The starting design was an antibody Fv, a heavy and a light variable domain, directed against a cupin from Cyanobacteriota. It had no reliably predicted position on that target. All structures and effects described here came from calculation, and none from experiment.

Target sequence: MSERCLFRFGFIWIRQMSLLPGEATPWHYDLCHRITVVLQGHTLAIEYDDRMPTKNVTYKPVQIDWDKPSAHLHRAVNSSSEFYEELTIFFLDRPGLNPQPR

Starting design: VH: QVQLQESGPGLVKPSETLSLTCTVSGYSEEIPDRYGWIRQPPGKGLEWIGSIDSDGSTSYNPSLKTRVTISVDTSKNQFSLKLSSVTAADTAVYYCAREDVDENGFFVMMVPTGFIWGQGTMVTVSS VL: QSALTQPPSASGSPGQSVTISCTGTSSDIGNYDSVSWYQQHPGKAPKLMIYEVSKRSSGVPDRFSGSKSGNTASLTVSGLQAEDEADYYCSSRARRRRWVFGGGTKLTVL

Structure prediction before any mutation:
Amino acid sequence: MSERCLFRFGFIWIRQMSLLPGEATPWHYDLCHRITVVLQGHTLAIEYDDRMPTKNVTYKPVQIDWDKPSAHLHRAVNSSSEFYEELTIFFLDRPGLNPQPR
Amino acid sequence: QVQLQESGPGLVKPSETLSLTCTVSGYSEEIPDRYGWIRQPPGKGLEWIGSIDSDGSTSYNPSLKTRVTISVDTSKNQFSLKLSSVTAADTAVYYCAREDVDENGFFVMMVPTGFIWGQGTMVTVSS
Amino acid sequence: QSALTQPPSASGSPGQSVTISCTGTSSDIGNYDSVSWYQQHPGKAPKLMIYEVSKRSSGVPDRFSGSKSGNTASLTVSGLQAEDEADYYCSSRARRRRWVFGGGTKLTVL
Repeated sequence: MSERCLFRFGFIWIRQMSLLPGEATPWHYDLCHRITVVLQGHTLAIEYDDRMPTKNVTYKPVQIDWDKPSAHLHRAVNSSSEFYEELTIFFLDRPGLNPQPR
Repeated sequence: QVQLQESGPGLVKPSETLSLTCTVSGYSEEIPDRYGWIRQPPGKGLEWIGSIDSDGSTSYNPSLKTRVTISVDTSKNQFSLKLSSVTAADTAVYYCAREDVDENGFFVMMVPTGFIWGQGTMVTVSS
Repeated sequence: QSALTQPPSASGSPGQSVTISCTGTSSDIGNYDSVSWYQQHPGKAPKLMIYEVSKRSSGVPDRFSGSKSGNTASLTVSGLQAEDEADYYCSSRARRRRWVFGGGTKLTVL
């Protein structure tokens, strides 16, 4: 996984993130609400630490998704043969530090 | 600078229930904290017993699962271990611990790492 | 979950390098990057030395290093010193929010 900070001001942080074929994010929880904008690639496999099945997600060009803080330890895997790239717009509200949404 | 302190009886009779409490103090993150129990029989290795997060969700070592209950009391900053039907094989130093995380990506991701340990308390199972 | 496999002992002379192995499965070391190494002196709680496979805990000298390949993690202690004589345990996350420990390695400094 490669990542780069593009913008940070106030509660907004924008990250560019990329995965080569076969690469994965670390196993992690997400603390913040975020918007994901897919720049390149079409598919990620979302793997979970528990018994939840792997979720294969397919993206349209310039797809914009709103994502909540994650309740489950997971990782994203580029299971394709193509480069994957996204922008992630984080709202540094950190509701994941509060167990109520879980 | 989270601090963890075990408390409870150092001597337990066979067939009875071992009961320990861990008190958590110092700086605490308001994230999904998980706390656990790990034991070490004299002269032997470390064994993870189980863990609990602040909402009461548990995970247990399958070899102990039928005898173990871990619970949390967030109002007292405490979590506890109960191990039923003890034998001499349950004689060990018992550690409470916090499951630690690494905060990466400008504090937007939490990556599980390992444990921060208490001092440990010796529990002997003897008639 | 099975325990992780470590050699029961290792030894070296001052200034040498020693490597301790920790072998698990694809359900723990092979799947997660949550490998940790703990140093334990007699009568004391374990001290975290290495986390996330290769990251050193604060205050740990750079002569301690970690790595993994497939289902096997390794701790290397270079420039061996008398104070490094201790028990060393590896640990890993396993599926379903579980953890597993190695059986421990007694490191003797000759």

Residues are numbered sequentially along each chain. Binder residues are marked heavy or light, and all others belong to the target. Each step was compared with the working design, the best one up to that point.

## Step 1: three loops

Leucine in place of heavy Pro32, tyrosine in place of heavy Phe106 and tyrosine in place of light Arg95 likely disfavored complex formation. These mutations loosened CDR-H1, added a hydroxyl to CDR-H3 and removed a charge from CDR-L3. Neither design docked convincingly, so no contact could explain the decline.

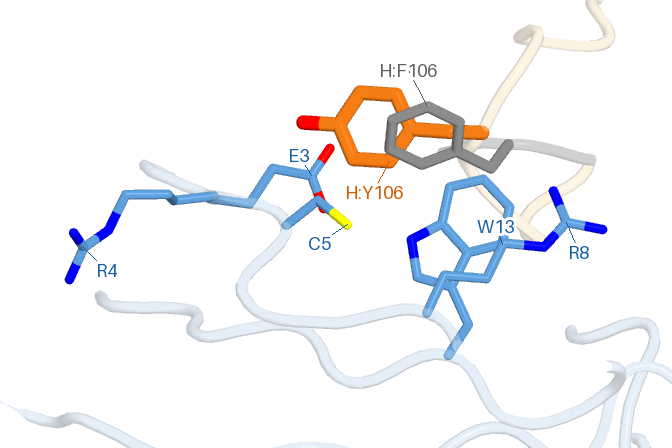
Tyrosine in place of heavy Phe106 near target Glu3, Arg8 and Trp13, with the old side chain gray, the new one orange and the target blue. In every panel, a dashed line is a polar contact in that particular model; the discussion ignores those that don't recur across predictions.

## Step 2: valines and a tryptophan

With valine in place of both heavy Phe106 and light Arg95, and tryptophan in place of light Tyr32, predicted affinity decreased. CDR-H3 lost a ring and CDR-L1 gained a larger one, but the pose remained too uncertain to interpret. The starting design was retained.

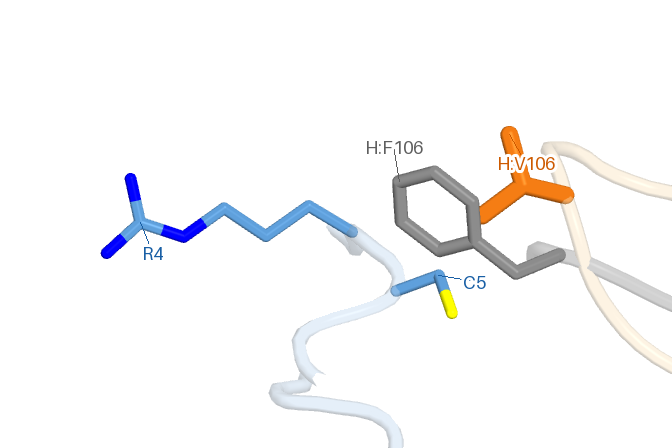
Valine in place of heavy Phe106 near target Arg4 and Cys5, with the old binder laid onto the new pose.

## Step 3: the third loops

When threonine was introduced in place of heavy Pro112 and tryptophan in place of light Arg93, modelled binding declined. Trading a rigid CDR-H3 residue and a CDR-L3 charge for these side chains produced no dependable interface, and both mutations were dropped.

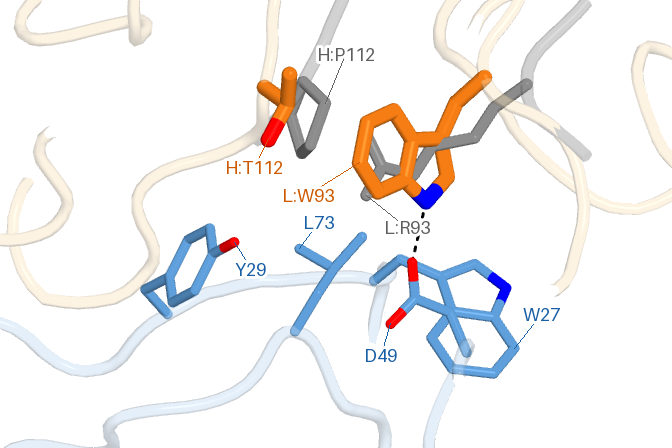
Tryptophan in place of light Arg93 and threonine in place of heavy Pro112, with target Trp27, Tyr29, Asp49 and Leu73.

## Step 4: the heavy chain

With valine in place of heavy Asp53, tyrosine in place of heavy Gly105 and histidine in place of heavy Phe107, the predicted association seemed to hold. Removing a CDR-H2 charge and rearranging the rings of CDR-H3 left the placement unresolved. The working design did not change.

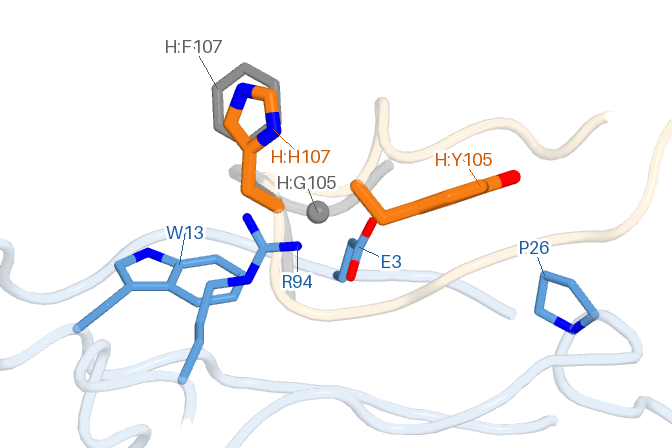
Histidine in place of heavy Phe107 and tyrosine in place of heavy Gly105, with target Glu3, Trp13, Pro26 and Arg94.

## Step 5: amide side chains

Asparagine was tried in place of both heavy Gly105 and heavy Val111, with glutamine in place of light Asn31; binding dropped, according to the model. Amides can donate and accept hydrogen bonds, but no trustworthy pose showed them finding partners. They were not kept.

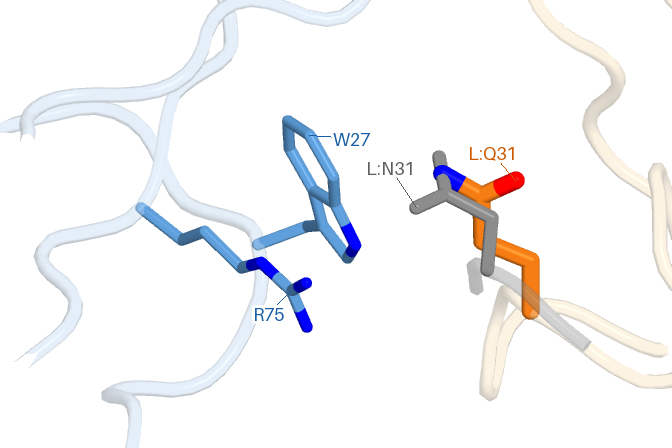
Glutamine in place of light Asn31, near target Trp27 and Arg75.

## Step 6: CDR-H1 and CDR-L3

Histidine in place of heavy Glu30, tyrosine in place of heavy Ile31 and asparagine in place of light Arg95 likely worked against complex formation. The variant shed charges of both signs and still had no settled position, leaving the cause unknown. The starting design remained in use.

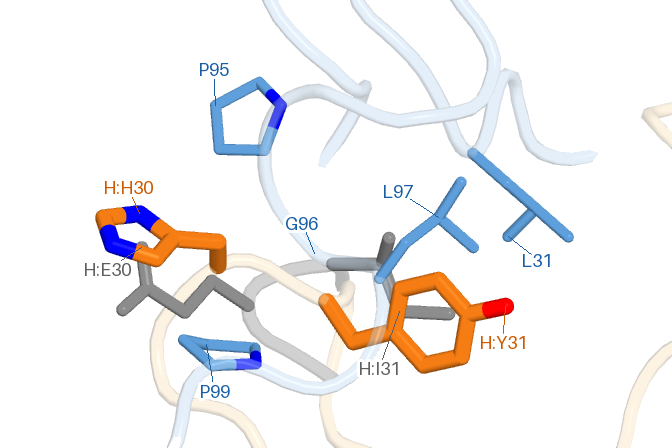
Tyrosine in place of heavy Ile31 and histidine in place of heavy Glu30 near target Leu31, Pro95 and Leu97, with the old binder laid onto the new pose.

## Step 7: a glycine and an arginine

With glycine in place of heavy Phe107 and arginine in place of light Asn31, predicted affinity increased. A credible pose now appeared. Light Arg31 lay against target Trp27 and hydrogen-bonded through its own backbone to Trp27 and Arg75, although it also brought its positive charge close to Arg75. Heavy Gly107 only grazed target Leu31, Cys32 and Arg94.

Arginine's long side chain is well suited to lying along an indole ring, which may have helped, but the two mutations were not tested separately. Both entered the working design.

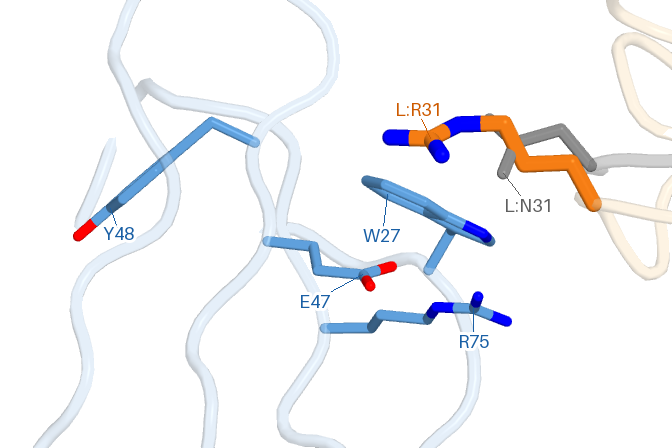
Arginine in place of light Asn31, with target Trp27, Glu47, Tyr48 and Arg75.

## Step 8: consecutive CDR-H3 residues

When glutamine was introduced in place of heavy Met109, and arginine in place of both heavy Met110 and heavy Val111, modelled binding improved. This stretch ran along the target loop from Pro26 to Leu31. Heavy Gln109 preserved methionine's packing on target His28 and added a hydrogen bond to Asp30, as an amide of similar length can. Heavy Arg110 kept the main-chain hydrogen bond with target Tyr29 and the packing on Leu31. Heavy Arg111 rested on target Pro26 and His28, which valine had scarcely reached.

The gain plausibly came from adding polar bonding and reach without giving up existing packing. All three were carried forward.

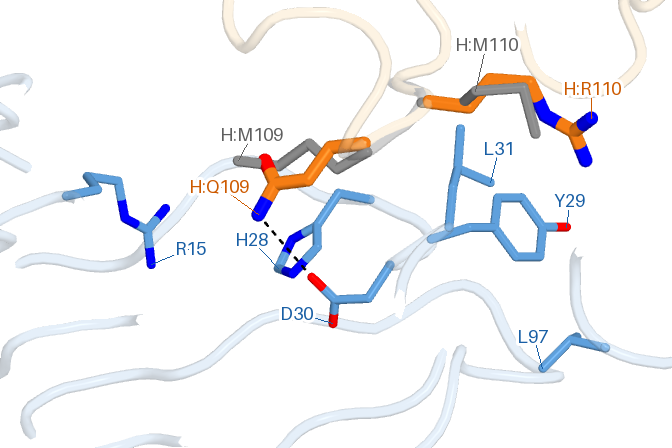
Arginine in place of heavy Met110 and glutamine in place of heavy Met109, with target His28, Tyr29, Asp30 and Leu31.

## Step 9: CDR-H3 and CDR-L1

With aspartate in place of heavy Phe106, proline in place of heavy Gln109 and phenylalanine in place of light Tyr32, the predicted association deteriorated sharply. Heavy Phe106 had packed on target Arg8 and Trp13, and heavy Gln109 had engaged His28 and Asp30. Light Tyr32 had lain against target Trp27 and Asp49, hydrogen-bonding to the latter.

The variant had no reliable pose. Aspartate is a poor substitute for an aromatic face, and proline restricts the backbone, so either could have disturbed CDR-H3. The set was discarded.

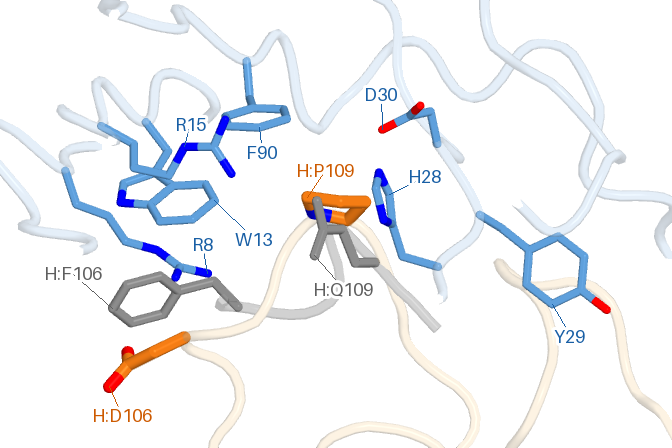
Proline in place of heavy Gln109 and aspartate in place of heavy Phe106, with target Arg8, Trp13, His28 and Asp30.

## Step 10: charges in CDR-H3

Arginine was tried in place of heavy Gly105, histidine in place of heavy Phe106 and aspartate in place of heavy Arg110; computed binding fell steeply. The old residues at heavy 105 and 106 had met target Trp13, glycine lightly and phenylalanine closely, while heavy Arg110 had contacted Tyr29 and Leu31. The pose again became uncertain. More polar groups beside Trp13 and a short acid beside Leu31 may have suited these largely nonpolar side chains poorly. None was kept.

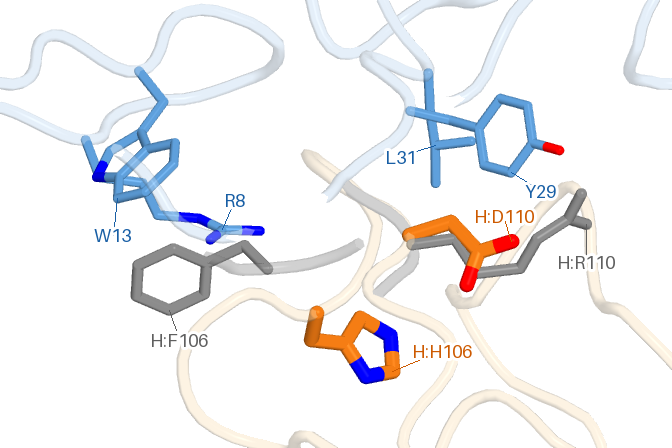
Aspartate in place of heavy Arg110 and histidine in place of heavy Phe106, with target Arg8, Trp13, Tyr29 and Leu31.

## Step 11: two aromatic residues

Phenylalanine in place of heavy Tyr35 and tyrosine in place of light Arg96 likely favored complex formation. Light Arg96, in CDR-L3, had stood close to target Arg51, where like charges would repel. Tyrosine instead packed against Arg51 and hydrogen-bonded to it, as a neutral ring with a hydroxyl is equipped to do.

Heavy position 35 had no consistent contact with the target before or after. The light mutation thus offered the more direct explanation, though an indirect contribution from the heavy one could not be excluded. Both joined the working design.

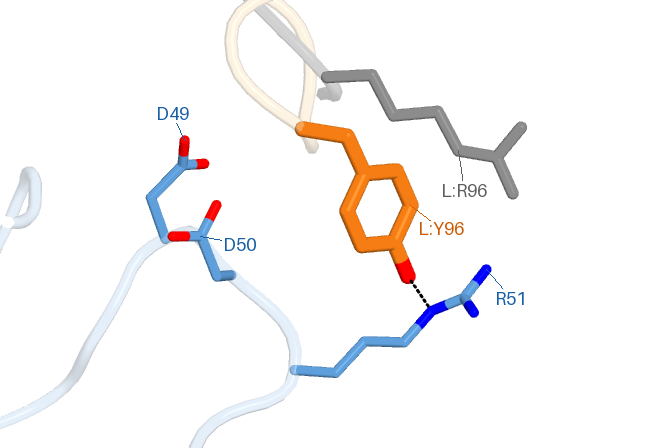
Tyrosine in place of light Arg96, with target Asp49, Asp50 and Arg51.

## Step 12: heavy 109 and 110

With proline in place of heavy Gln109 and tyrosine in place of heavy Arg110, predicted affinity decreased greatly. The original pair had held target His28 through Leu31 by packing and by side-chain and main-chain hydrogen bonds. The variant could not be placed with confidence.

As in step 9, proline could not supply glutamine's bond to target Asp30 and may have distorted the adjoining backbone. Tyrosine's share of the loss was unknown, and both were rejected.

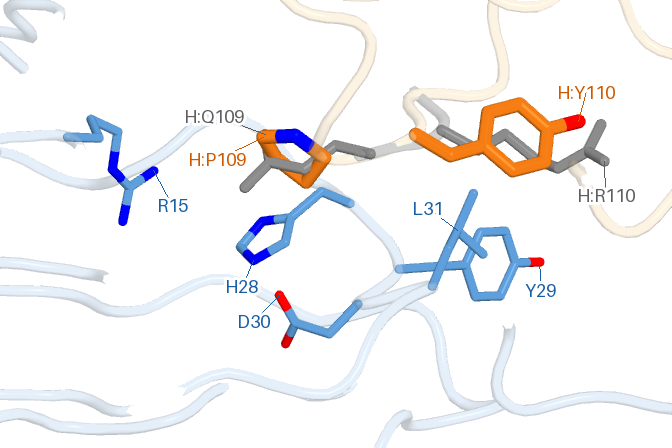
Tyrosine in place of heavy Arg110 and proline in place of heavy Gln109, with target His28, Tyr29, Asp30 and Leu31.

## Step 13: heavy 107 and CDR-L1

When arginine was introduced in place of heavy Gly107, threonine in place of light Arg31 and phenylalanine in place of light Tyr32, modelled binding held about steady. Light Thr31 retained the packing and backbone bond to target Trp27, but lacked the bond that arginine by then made to the backbone of Tyr48. Light Phe32 gave up the hydrogen bond to target Asp49 while extending its packing to Leu73. Heavy Arg107 found no lasting partner.

The pose shifted, so that the backbone of light Tyr96 bonded to target Asp49 and heavy Phe106 left Trp13. Gains and losses apparently balanced, and the working design stayed as it was.

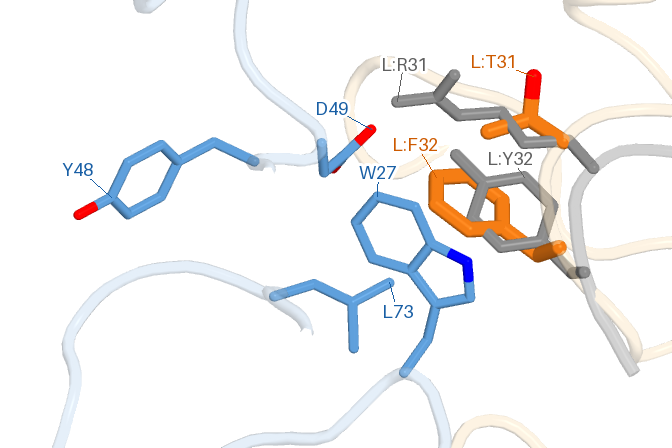
Phenylalanine in place of light Tyr32 and threonine in place of light Arg31, with target Trp27, Tyr48, Asp49 and Leu73.

## Step 14: glutamates and a glycine

With glutamate in place of both heavy Gly107 and heavy Val108, and glycine in place of light Arg95, the predicted association deteriorated markedly. Heavy Val108 had packed among target Trp13, Cys32 and Phe90 and paired its backbone with Leu31. Glutamate kept these contacts, reached Leu92 and formed a salt bridge with Arg8. Heavy 107 and light 95 touched the target only lightly in either design.

As the pose moved, heavy Asp100 bonded to target Tyr29 and heavy Gln109 gained contacts with Arg15 and Phe90, while heavy Phe106 lost Trp13. The added contacts did not explain the outcome. One possible cost was stripping water from a carboxylate in a hydrophobic patch. The variant was set aside.

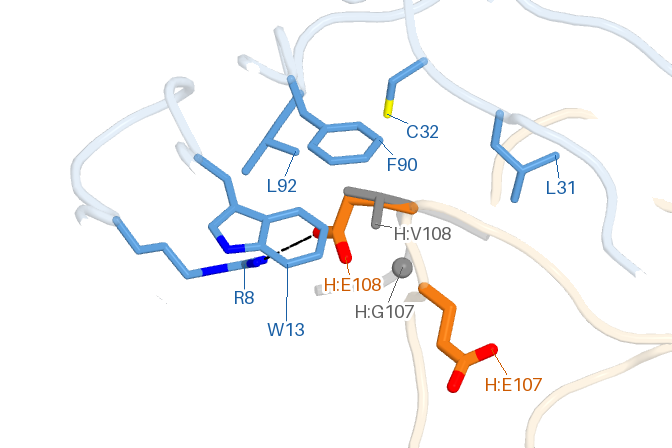
Glutamate in place of heavy Val108 and heavy Gly107, with target Arg8, Trp13, Cys32 and Phe90.

## Step 15: around the periphery

Tyrosine was tried in place of heavy Pro32, valine in place of heavy Ser57 and histidine in place of light Arg95; binding dropped in the model. Heavy Tyr32 packed on target Leu31, which proline had only brushed, and light His95 turned a faint contact into a hydrogen bond to the backbone of target Asp49. Heavy 57, in CDR-H2, engaged nothing steadily.

These contacts did not account for the decline. Losing proline's rigidity, or a positive charge near target Asp49 and Asp50, might have contributed. The mutations were not adopted.

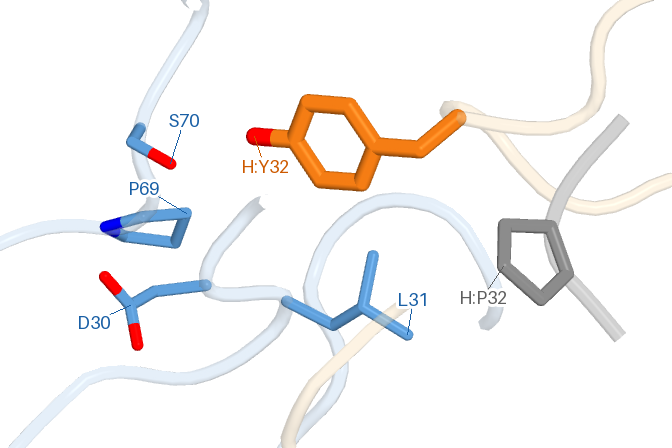
Tyrosine in place of heavy Pro32 near target Asp30 and Leu31, with the old binder laid onto the new pose.

## Step 16: an acid and two rings

Aspartate in place of heavy Asn104, tyrosine in place of heavy Gly107 and phenylalanine in place of light Tyr32 likely promoted complex formation. Heavy Asp104 lost asparagine's hydrogen bond to target Glu3, heavy Tyr107 merely skimmed Leu31 and Arg94, and heavy Phe106 no longer packed on Arg8. Light Phe32 again exchanged its bond to target Asp49 for packing on Leu73, while staying against Trp27 and Asp49. Nearby, light Arg93 gained a hydrogen bond to target Tyr29 and packing on Leu73.

A closer light-chain fit may have outweighed the heavy-chain losses. Phenylalanine could not take sole credit, however, since it had also appeared in steps 9 and 13 without an overall gain. All three mutations were kept.

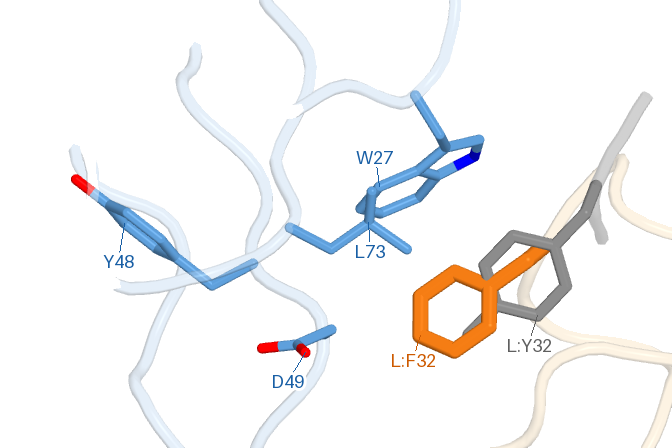
Phenylalanine in place of light Tyr32, with target Trp27, Tyr48, Asp49 and Leu73.

## Step 17: heavy 107 and 110

With phenylalanine in place of heavy Tyr107 and lysine in place of heavy Arg110, predicted affinity decreased greatly. Local contacts changed little: heavy 107 still sat at the margin, and heavy Lys110 kept the main-chain bond with target Tyr29, packing on both Tyr29 and Leu31.

The pose nevertheless shifted. Light Arg95 lost its hydrogen bond to the backbone of target Asp50 and light Tyr96 its bond to Arg51, while the backbone of light Arg97 gained one to Asp49. Conservative heavy mutations may therefore have unsettled the light chain's hold, though neither could be singled out. Both were dropped.

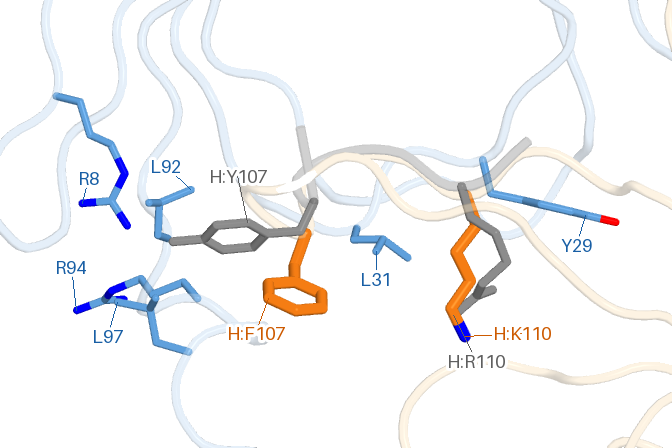
Lysine in place of heavy Arg110 and phenylalanine in place of heavy Tyr107, with target Arg8, Tyr29, Leu31 and Arg94.

## The resulting design

The best design combined the mutations of steps 7, 8, 11 and 16, with tyrosine superseding glycine at heavy 107. Its predicted binding was far better than that of the start, and its interface was modelled with moderate confidence.

Final design: VH: QVQLQESGPGLVKPSETLSLTCTVSGYSEEIPDRFGWIRQPPGKGLEWIGSIDSDGSTSYNPSLKTRVTISVDTSKNQFSLKLSSVTAADTAVYYCAREDVDEDGFYVQRRPTGFIWGQGTMVTVSS VL: QSALTQPPSASGSPGQSVTISCTGTSSDIGRFDSVSWYQQHPGKAPKLMIYEVSKRSSGVPDRFSGSKSGNTASLTVSGLQAEDEADYYCSSRARYRRWVFGGGTKLTVL

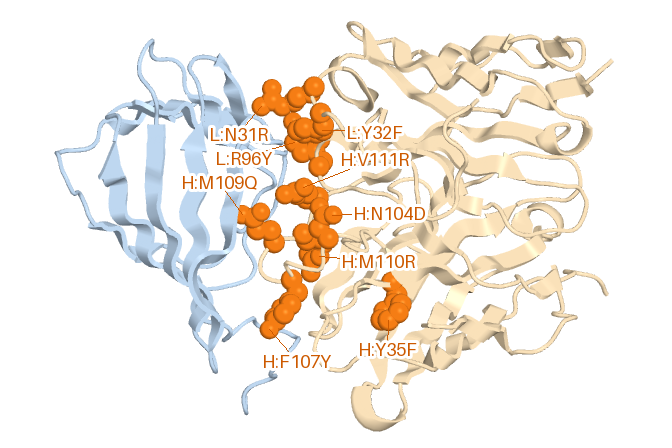
The whole final complex, with the target pale blue, the binder pale orange and side chains that differ from the start as orange spheres.

## What the target asked of a binder

The predictions favored a CDR-H3 running along the target loop from Pro26 to Cys32, with heavy 108 and 110 paired backbone to backbone with Leu31 and Tyr29. Nonpolar side chains suited the adjoining patch: heavy Phe106 on target Trp13, and heavy Val108 among Trp13, Cys32 and Phe90. An amide at heavy 109 bonded to target His28 and Asp30. Long arginines at heavy 110 and 111 packed on target Leu31 and Pro26, and heavy Pro112 met Leu73.

On the light chain, the predictions favored a ring at 32 against target Trp27, Asp49 and Leu73, and a neutral, hydrogen-bonding ring at 96 beside Arg51. Light Arg93 formed a salt bridge with target Asp49 and bonded to Tyr29, while light Arg31 and Arg95 donated hydrogen bonds to the target backbone from Tyr48 to Asp50.

The models argued against a positive charge facing target Arg51, proline at heavy 109 and acids at heavy 106, 108 or 110. Every variant that replaced heavy Phe106, heavy Arg110 or light Arg95 also fared worse. Because mutations always came in groups, these cautions were inferences, and even conservative exchanges needed to be judged across the whole interface.